Minibinder design against a Nitratiruptor diguanylate cyclase

The target is a diguanylate cyclase from Nitratiruptor.

Target sequence: MGYIYPIIKEKIKEEVRKFECISKRYELPFCLMLIAFDGSEDISQIIVSNTRCADRFAKIDDHYYSLLFFANRPDSHAKVANKILYALEKLYPNSKISIGVACKHNIDADDIISKAIQNVLEAQNSSLNTIVE

Starting binder: MKITKEELKEKARKVVKKAKKEGLDEEEYYIEMNKLRYEVAKKNAKMSKEEFKEIIQEVIKEYNQ

This is the structural model for those sequences.
Amino acid sequence: MGYIYPIIKEKIKEEVRKFECISKRYELPFCLMLIAFDGSEDISQIIVSNTRCADRFAKIDDHYYSLLFFANRPDSHAKVANKILYALEKLYPNSKISIGVACKHNIDADDIISKAIQNVLEAQNSSLNTIVE
Amino acid sequence: MKITKEELKEKARKVVKKAKKEGLDEEEYYIEMNKLRYEVAKKNAKMSKEEFKEIIQEVIKEYNQ
């Protein structure tokens, strides 16, 4: 569980830094979403087809995926996360899907990556498919 | 404290009633039900997908009758 922290962080830290810069300059909140999937299928295309042009997707490994997106409305992150979860549950009803979201406007701490990782790990700890934020 | 089946049914009744009263579409209903999933996951991490589905189906059935 703890071993995935440095792998995720290293893969996405530059894109998170870019989003932080844009967010600060334009006062535009953003979110980091981590998606854990226990199946062997590559779900990248399913995630990307449910995203917008400005969103930034990354496949971390066979079981973890990330999405960065700007969220200028209070419910934007919930809509994005639920759209992706719905699509995945429809295609993979027997798979374990866990989503962790951290949004800059909701967090006092500076480390959005650590919070998103904490949240996806919490989601993985349940038998139900959940979104933790 | 773990959530009981009856406590889950009561919370699910509130979601179903809200959905009807406010005319929630499929996406809005899914979002409300996922808030309930999260609450259950926090209180009873071992509840299976099948058990959760069965309880929700019971509530939907009783509401439609």

All structures and binding effects described here are computed predictions, not measurements.

Round 1 makes the mutation A12L in the binder's first helix, where A12 has no stable contact with the target. The short version: binding is predicted to be worse. L12 does not reach the target either, while binder A41 gains contact with target T130 and binder Y30 loses contact with target N82. The larger side chain may disturb the binder's own packing. The starting design remains the current lead.

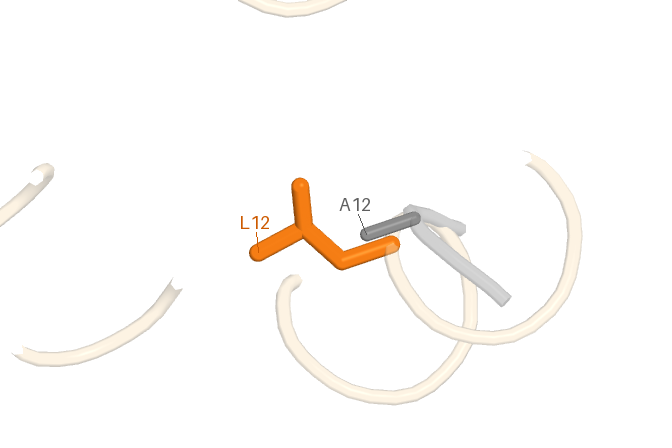
A12L, with no target residue near enough to draw; close-ups show the old side chain in gray, the new one in orange and target residues in blue. Only one of the repeated predictions is pictured each time, with dashes for its possible hydrogen bonds; the text goes by what most predictions agree on, which may be fewer bonds.

Round 2 combines E27D in the second helix with K49Q in the third. E27 grazes target K79, and K49 hydrogen bonds to target N129 and the backbone of target S95. Applied to the current lead, the pair is predicted to disfavor binding. Neither new residue can be placed reliably, so the cause is unclear, and both are dropped.

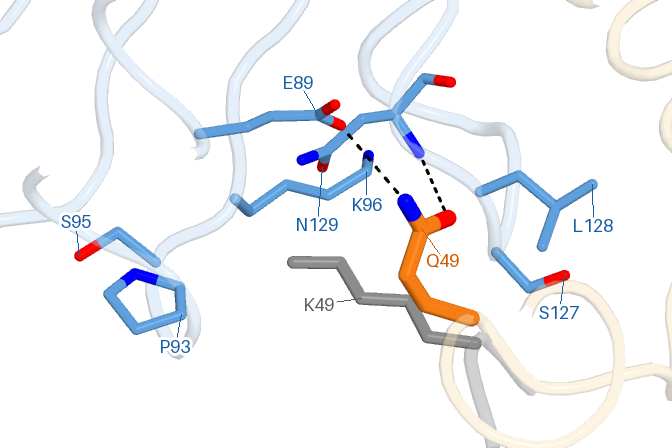
K49Q, with target S95, L128 and N129.

Round 3 tries A41L in the second helix, where alanine only brushes target S126, L128 and T130. For A41L, predicted binding is about steady. The leucine lies against target E122, N125, S126 and T130. These neighbors are polar, which may be why the added hydrophobic contact brings no clear benefit. The current lead keeps A41.

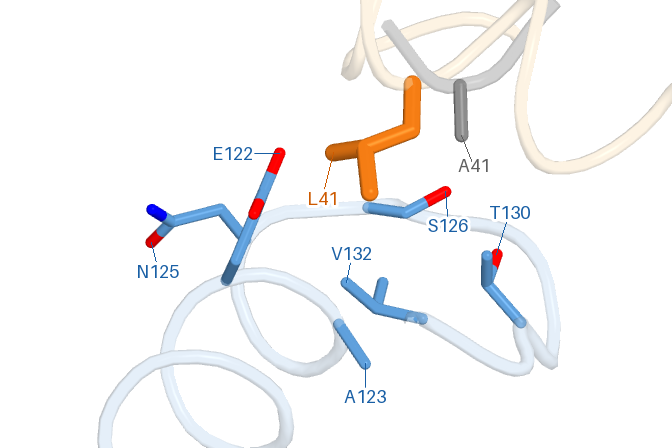
A41L, with target E122, N125, S126 and T130.

Round 4 alters the third helix with K49M and F52Y. K49 has its hydrogen bonds to target S95 and N129, and F52 rests on target L128. The binder's modelled grip on the target is tightened. M49 packs against target L128 and N129, Y52 stays on L128, and binder R37 now touches that leucine too. Fuller burial of L128 plausibly outweighs the lost lysine hydrogen bonds, though neither mutation can be credited alone. Both enter the current lead.

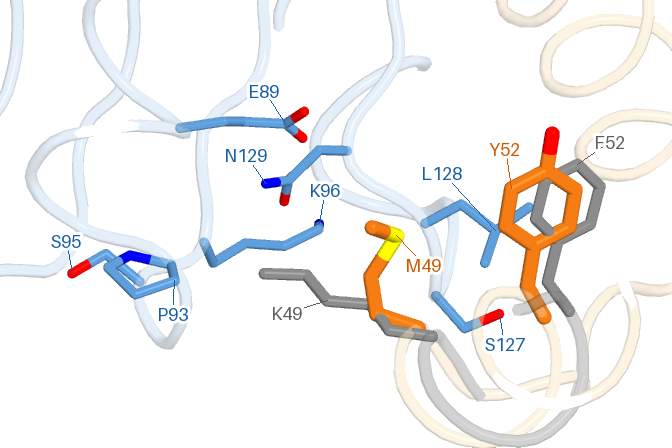
K49M and F52Y, with target S95, L128 and N129.

Round 5 makes Y38I in the second helix. In the current lead, Y38 makes only glancing contact with target T130 and I131. Introduced into this binder, Y38I is a predicted improvement. I38 packs against target I131, and binder E27 comes to rest on target Y86. A compact, branched hydrophobic side chain seems to fit this strand better than a long aromatic one. Y38I is carried forward.

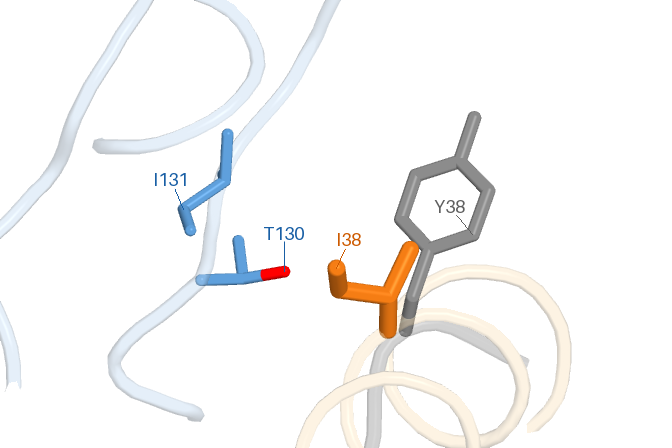
Y38I, with target T130 and I131.

Round 6 tries E27F, replacing the glutamate that now leans on target Y86. On a quick pass, the prediction is that it helps binding. F27 spreads across target N82, K83 and Y86, and binder Y30 regains its contact with N82 and its hydrogen bond to the Y86 backbone. The ring probably covers the target's tyrosine and the aliphatic part of its lysine better than a charged side chain can. F27 joins the current lead.

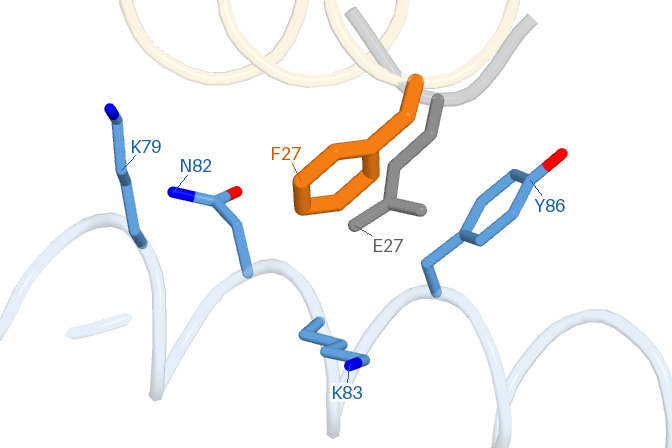
E27F, with target N82, K83 and Y86.

Round 7 pairs I3L, near the N-terminus and without lasting target contact, with A45P in the loop after the second helix. The backbone of A45 hydrogen bonds to target S127. The short version: better binding is expected. L3 also stays off the target. P45 keeps the bond and restores a backbone-to-backbone bond with S127 that was lost in round 4, although binder M47 and K53 lose hydrogen bonds to target S127 and P93, respectively. Proline may hold the loop in a useful shape, but its effect is not separated from that of I3L. Both are kept.

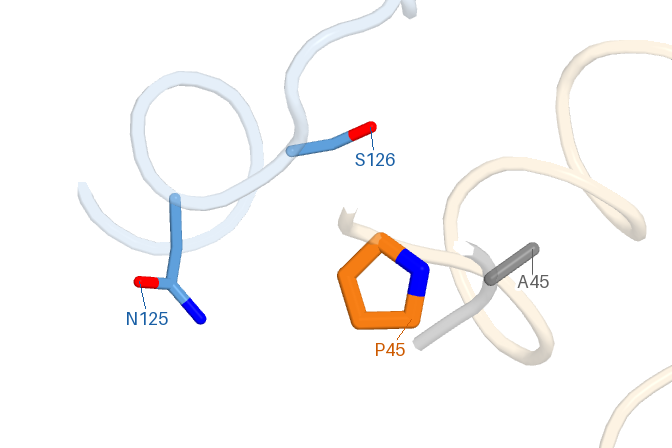
A45P, with the old binder laid onto the new pose beside target N125 and S126.

Round 8 makes R37A in the second helix. R37 forms a salt bridge with target E89, packs on target L128 and hydrogen bonds to the backbone of target N129. Applied to the current lead, R37A strongly disfavors binding in the model. Alanine just grazes L128, and binder Y30, A41 and M49 each lose a contact as well. The arginine appears to tie the target's helix and loop into one binding site, and it stays.

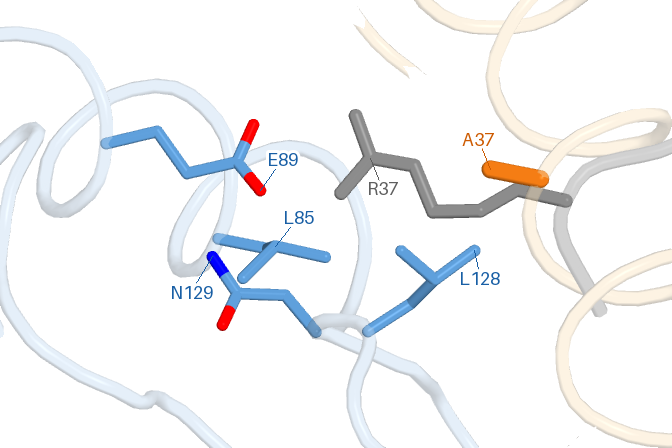
R37A, with target E89, L128 and N129.

Round 9 combines F27A with R37K. F27 covers target N82, K83 and Y86, while R37 links target E89, L128 and N129. For this pair, predicted binding is much lower. A27 hardly reaches Y86, and binder Y30 and I31 lose packing on the target helix. K37 keeps the salt bridge and the L128 contact but not the bond to the N129 backbone. Either the missing ring or the missing guanidinium group could account for the drop, and neither mutation is kept.

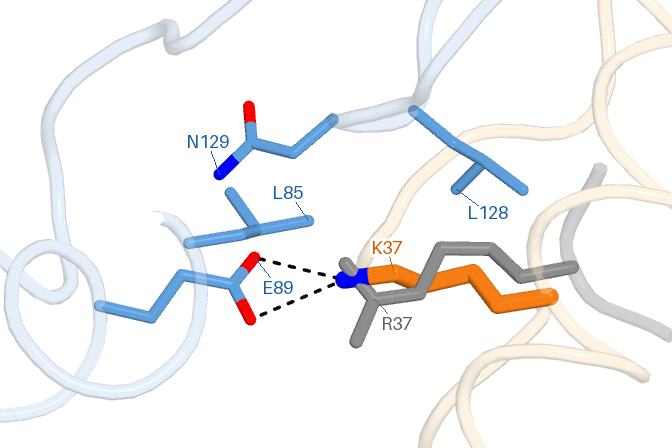
R37K, with target E89, L128 and N129.

Round 10 alters the binder with A41N and the loop mutation K46Y. A41 now packs against target L128 and T130, and K46 skims target S127. The predicted grip is loosened. N41 touches target S126 and L128 and hydrogen bonds to the backbone of S127 and L128, while Y46 finds no stable partner. Binder P45 loses its backbone pairing with S127, and binder I38 leaves target I131. The new bonds may come at the expense of the existing fit, though either mutation could be responsible. The current lead is unchanged.

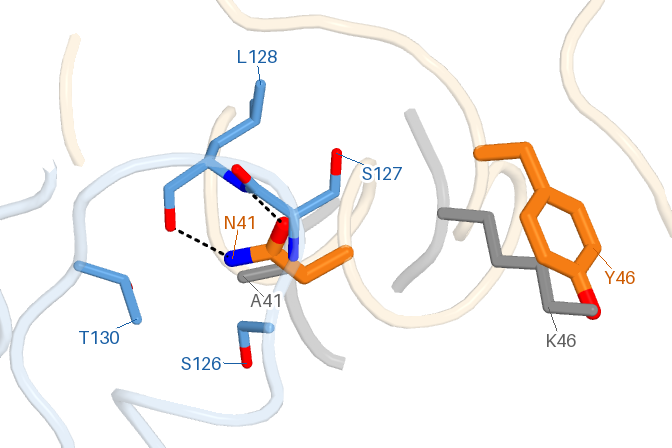
A41N and K46Y, with target S126, S127, L128 and T130.

Round 11 tries K46N with M49L. K46 is in slight contact with target S127, and M49 lies against target L128 and N129. Introduced together, they are a predicted setback. N46 is as marginal as the lysine, and L49 touches only L128. Binder R37 also loses its bond to the N129 backbone. The longer, unbranched methionine may suit this loop better, although K46N could contribute. Both are discarded.

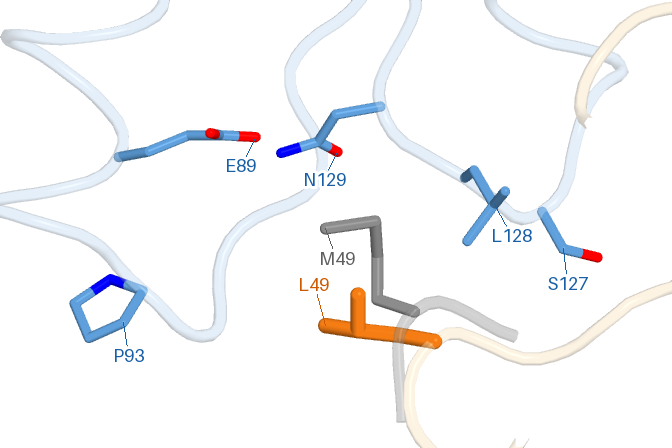
M49L, with target L128 and N129.

Round 12 pairs R37M with Y52F. R37 holds target E89, L128 and N129, and Y52 sits on L128. A quick pass predicts that the pair badly hurts binding. M37 packs against L128 and N129 but offers neither the salt bridge nor the hydrogen bond, and F52 makes little contact with L128. Given round 8, the loss of arginine is the likelier main cause, though Y52F may add to it. Neither is adopted.

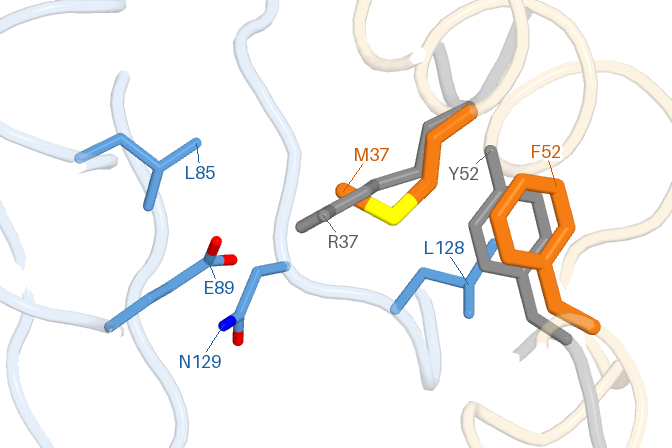
R37M and Y52F, with target E89, L128 and N129.

Round 13 makes Y30A in the second helix. Y30 packs against target N82, L85 and Y86, and hydrogen bonds to target E89 and the Y86 backbone. The short version: predicted binding is far worse. A30 keeps only a contact with Y86, and binder F27 loses its hold on that residue. The tyrosine seems both to anchor the binder on the target helix and to support the neighboring ring. Y30 stays.

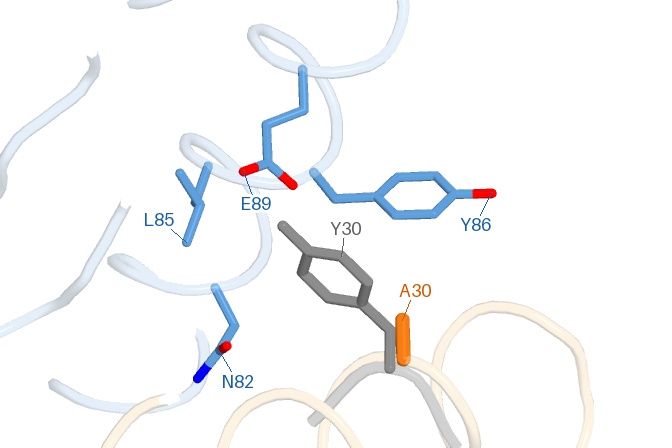
Y30A, with target N82, L85, Y86 and E89.

Round 14 tries K53R in the third helix, where the lysine lightly touches target P93. Applied to the current lead, it is about binding-neutral in the prediction. R53 hydrogen bonds to the P93 backbone, but such a bond at the edge of the interface may be worth little more than one to water. The current lead keeps K53.

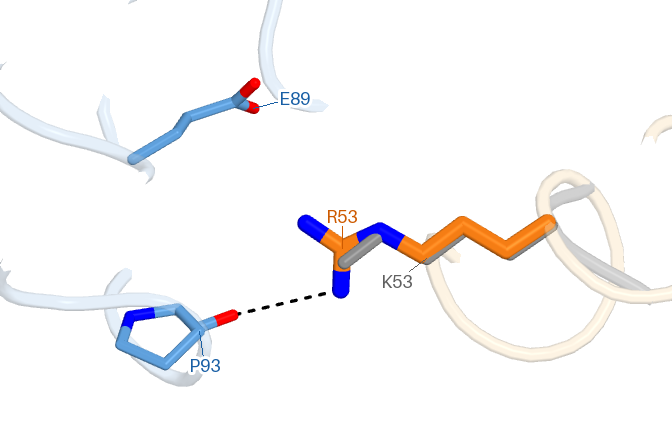
K53R, with target E89 and P93.

Round 15 combines Y30L with S48V in the loop. Y30 contacts target N82, L85, Y86 and E89, whereas S48 only brushes target S127 and L128. For the pair, computed binding is much lower. V48 remains marginal, and L30 touches only Y86, with no hydrogen bonds. Binder E26 and F27 leave target Y86, while binder F27 and I31 pick up target K79, suggesting a shifted helix. The resemblance to round 13 points to the lost tyrosine, though S48V is not tested alone. Both are dropped.

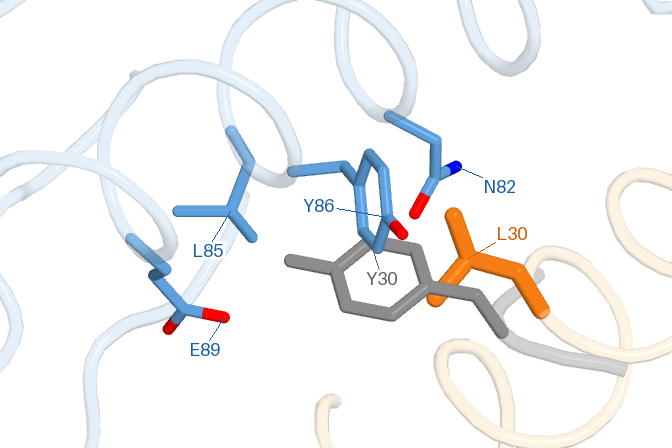
Y30L, with target N82, L85, Y86 and E89.

Round 16 alters the binder with F27W, enlarging the ring that lies on target N82, K83 and Y86. The modelled grip is loosened. W27 touches the same residues, but binder E26 no longer packs on target Y86, nor binder Y30 on target L85. The bulkier indole probably crowds its neighbors out of position. F27 is retained.

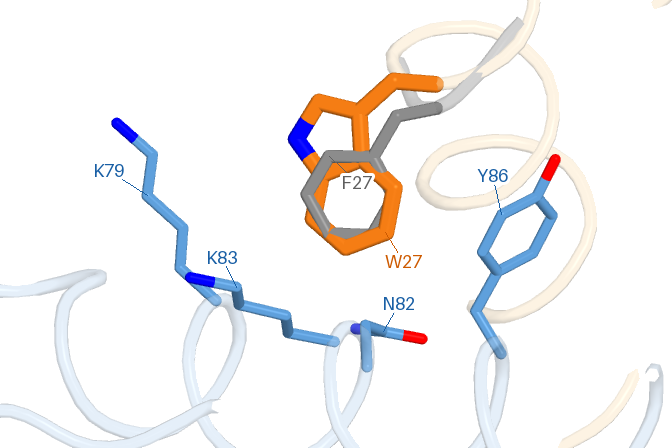
F27W, with target N82, K83 and Y86.

Round 17 pairs E26P, early in the second helix, with S48G. E26 packs against target Y86 and hydrogen bonds to it, and S48 grazes target S127 and L128. Introduced into this binder, they are predicted to be a roughly neutral change. P26 keeps only slight contact with Y86, and G48 is as peripheral as serine. The glutamate's contacts therefore look dispensable, unless the two mutations offset each other. The current lead stays as it is.

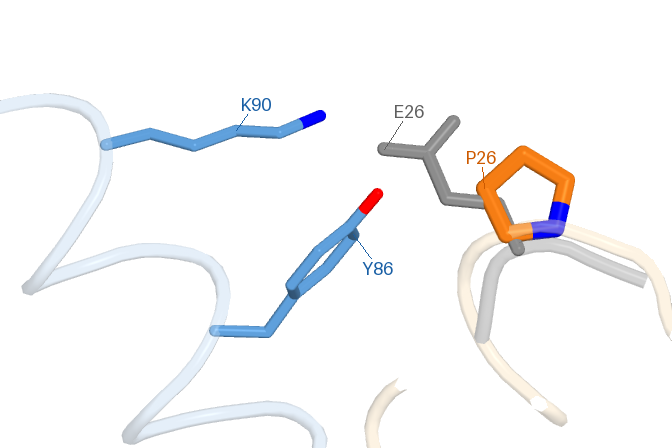
E26P, with target Y86 and K90.

Round 18 makes Y52R, replacing the tyrosine that rests on target L128. On a quick pass, it is expected to hurt binding. R52 still touches L128, but binder M49 loses its packing on target L128 and N129. A flexible, charged side chain probably supports this hydrophobic cluster less well than a ring does. Y52 is retained.

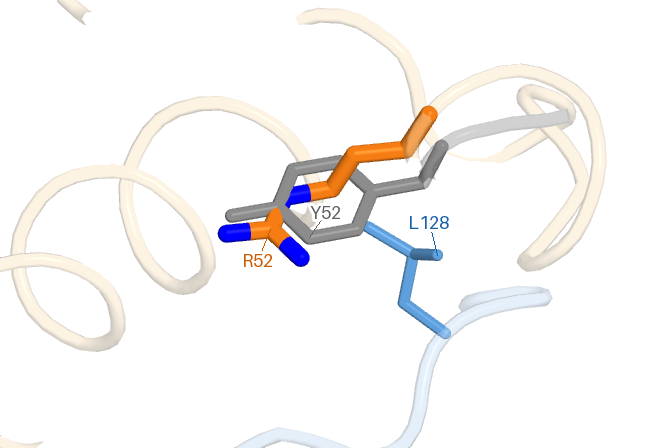
Y52R, with target L128.

The best design is the lead from round 7, carrying I3L, E27F, Y38I, A45P, K49M and F52Y. It is predicted to bind far better than the starting binder, and its interface is modelled with confidence.

Final binder: MKLTKEELKEKARKVVKKAKKEGLDEFEYYIEMNKLRIEVAKKNPKMSMEEYKEIIQEVIKEYNQ

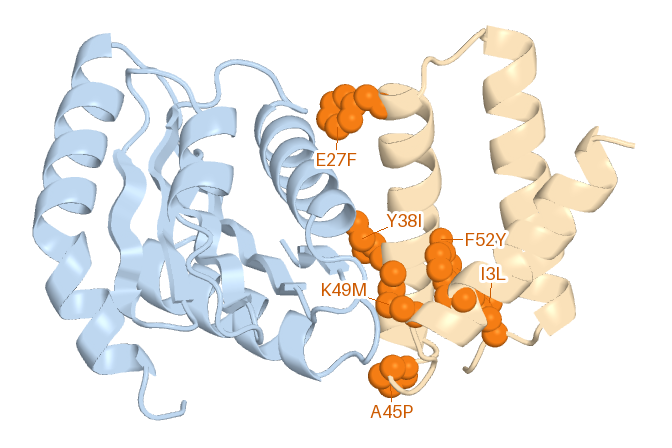
The final complex, with the target in pale blue, the binder in pale orange and side chains that differ from the start as orange spheres.

The predictions favor a binder that joins two parts of this target, the helix face from N82 to E89 and the loop and strand from S127 to I131. Binder positions 30 and 37 carry the interface. Position 30 favors tyrosine, which supplies both packing and hydrogen bonds on the helix. Position 37 favors arginine, which pairs with target E89 while reaching the N129 backbone. Every design that replaces either is predicted to bind far worse. Binder position 27 favors phenylalanine over glutamate or the larger tryptophan, and binder I31 and N34 complete the contact with target N82.

On the loop side, the predictions favor surrounding target L128 with uncharged side chains, here binder V40, A41, M49 and Y52, and placing a compact hydrophobic residue at binder position 38 against target I131. Binder P45 pairs with the backbone of target S127, though, like M49 and Y52, it is only introduced alongside another mutation. Beyond keeping Y30 and R37, the predictions argue against arginine at binder position 52 and leucine at position 12, away from the interface. Extra contacts at the rim, as with A41L and K53R, bring no clear predicted gain.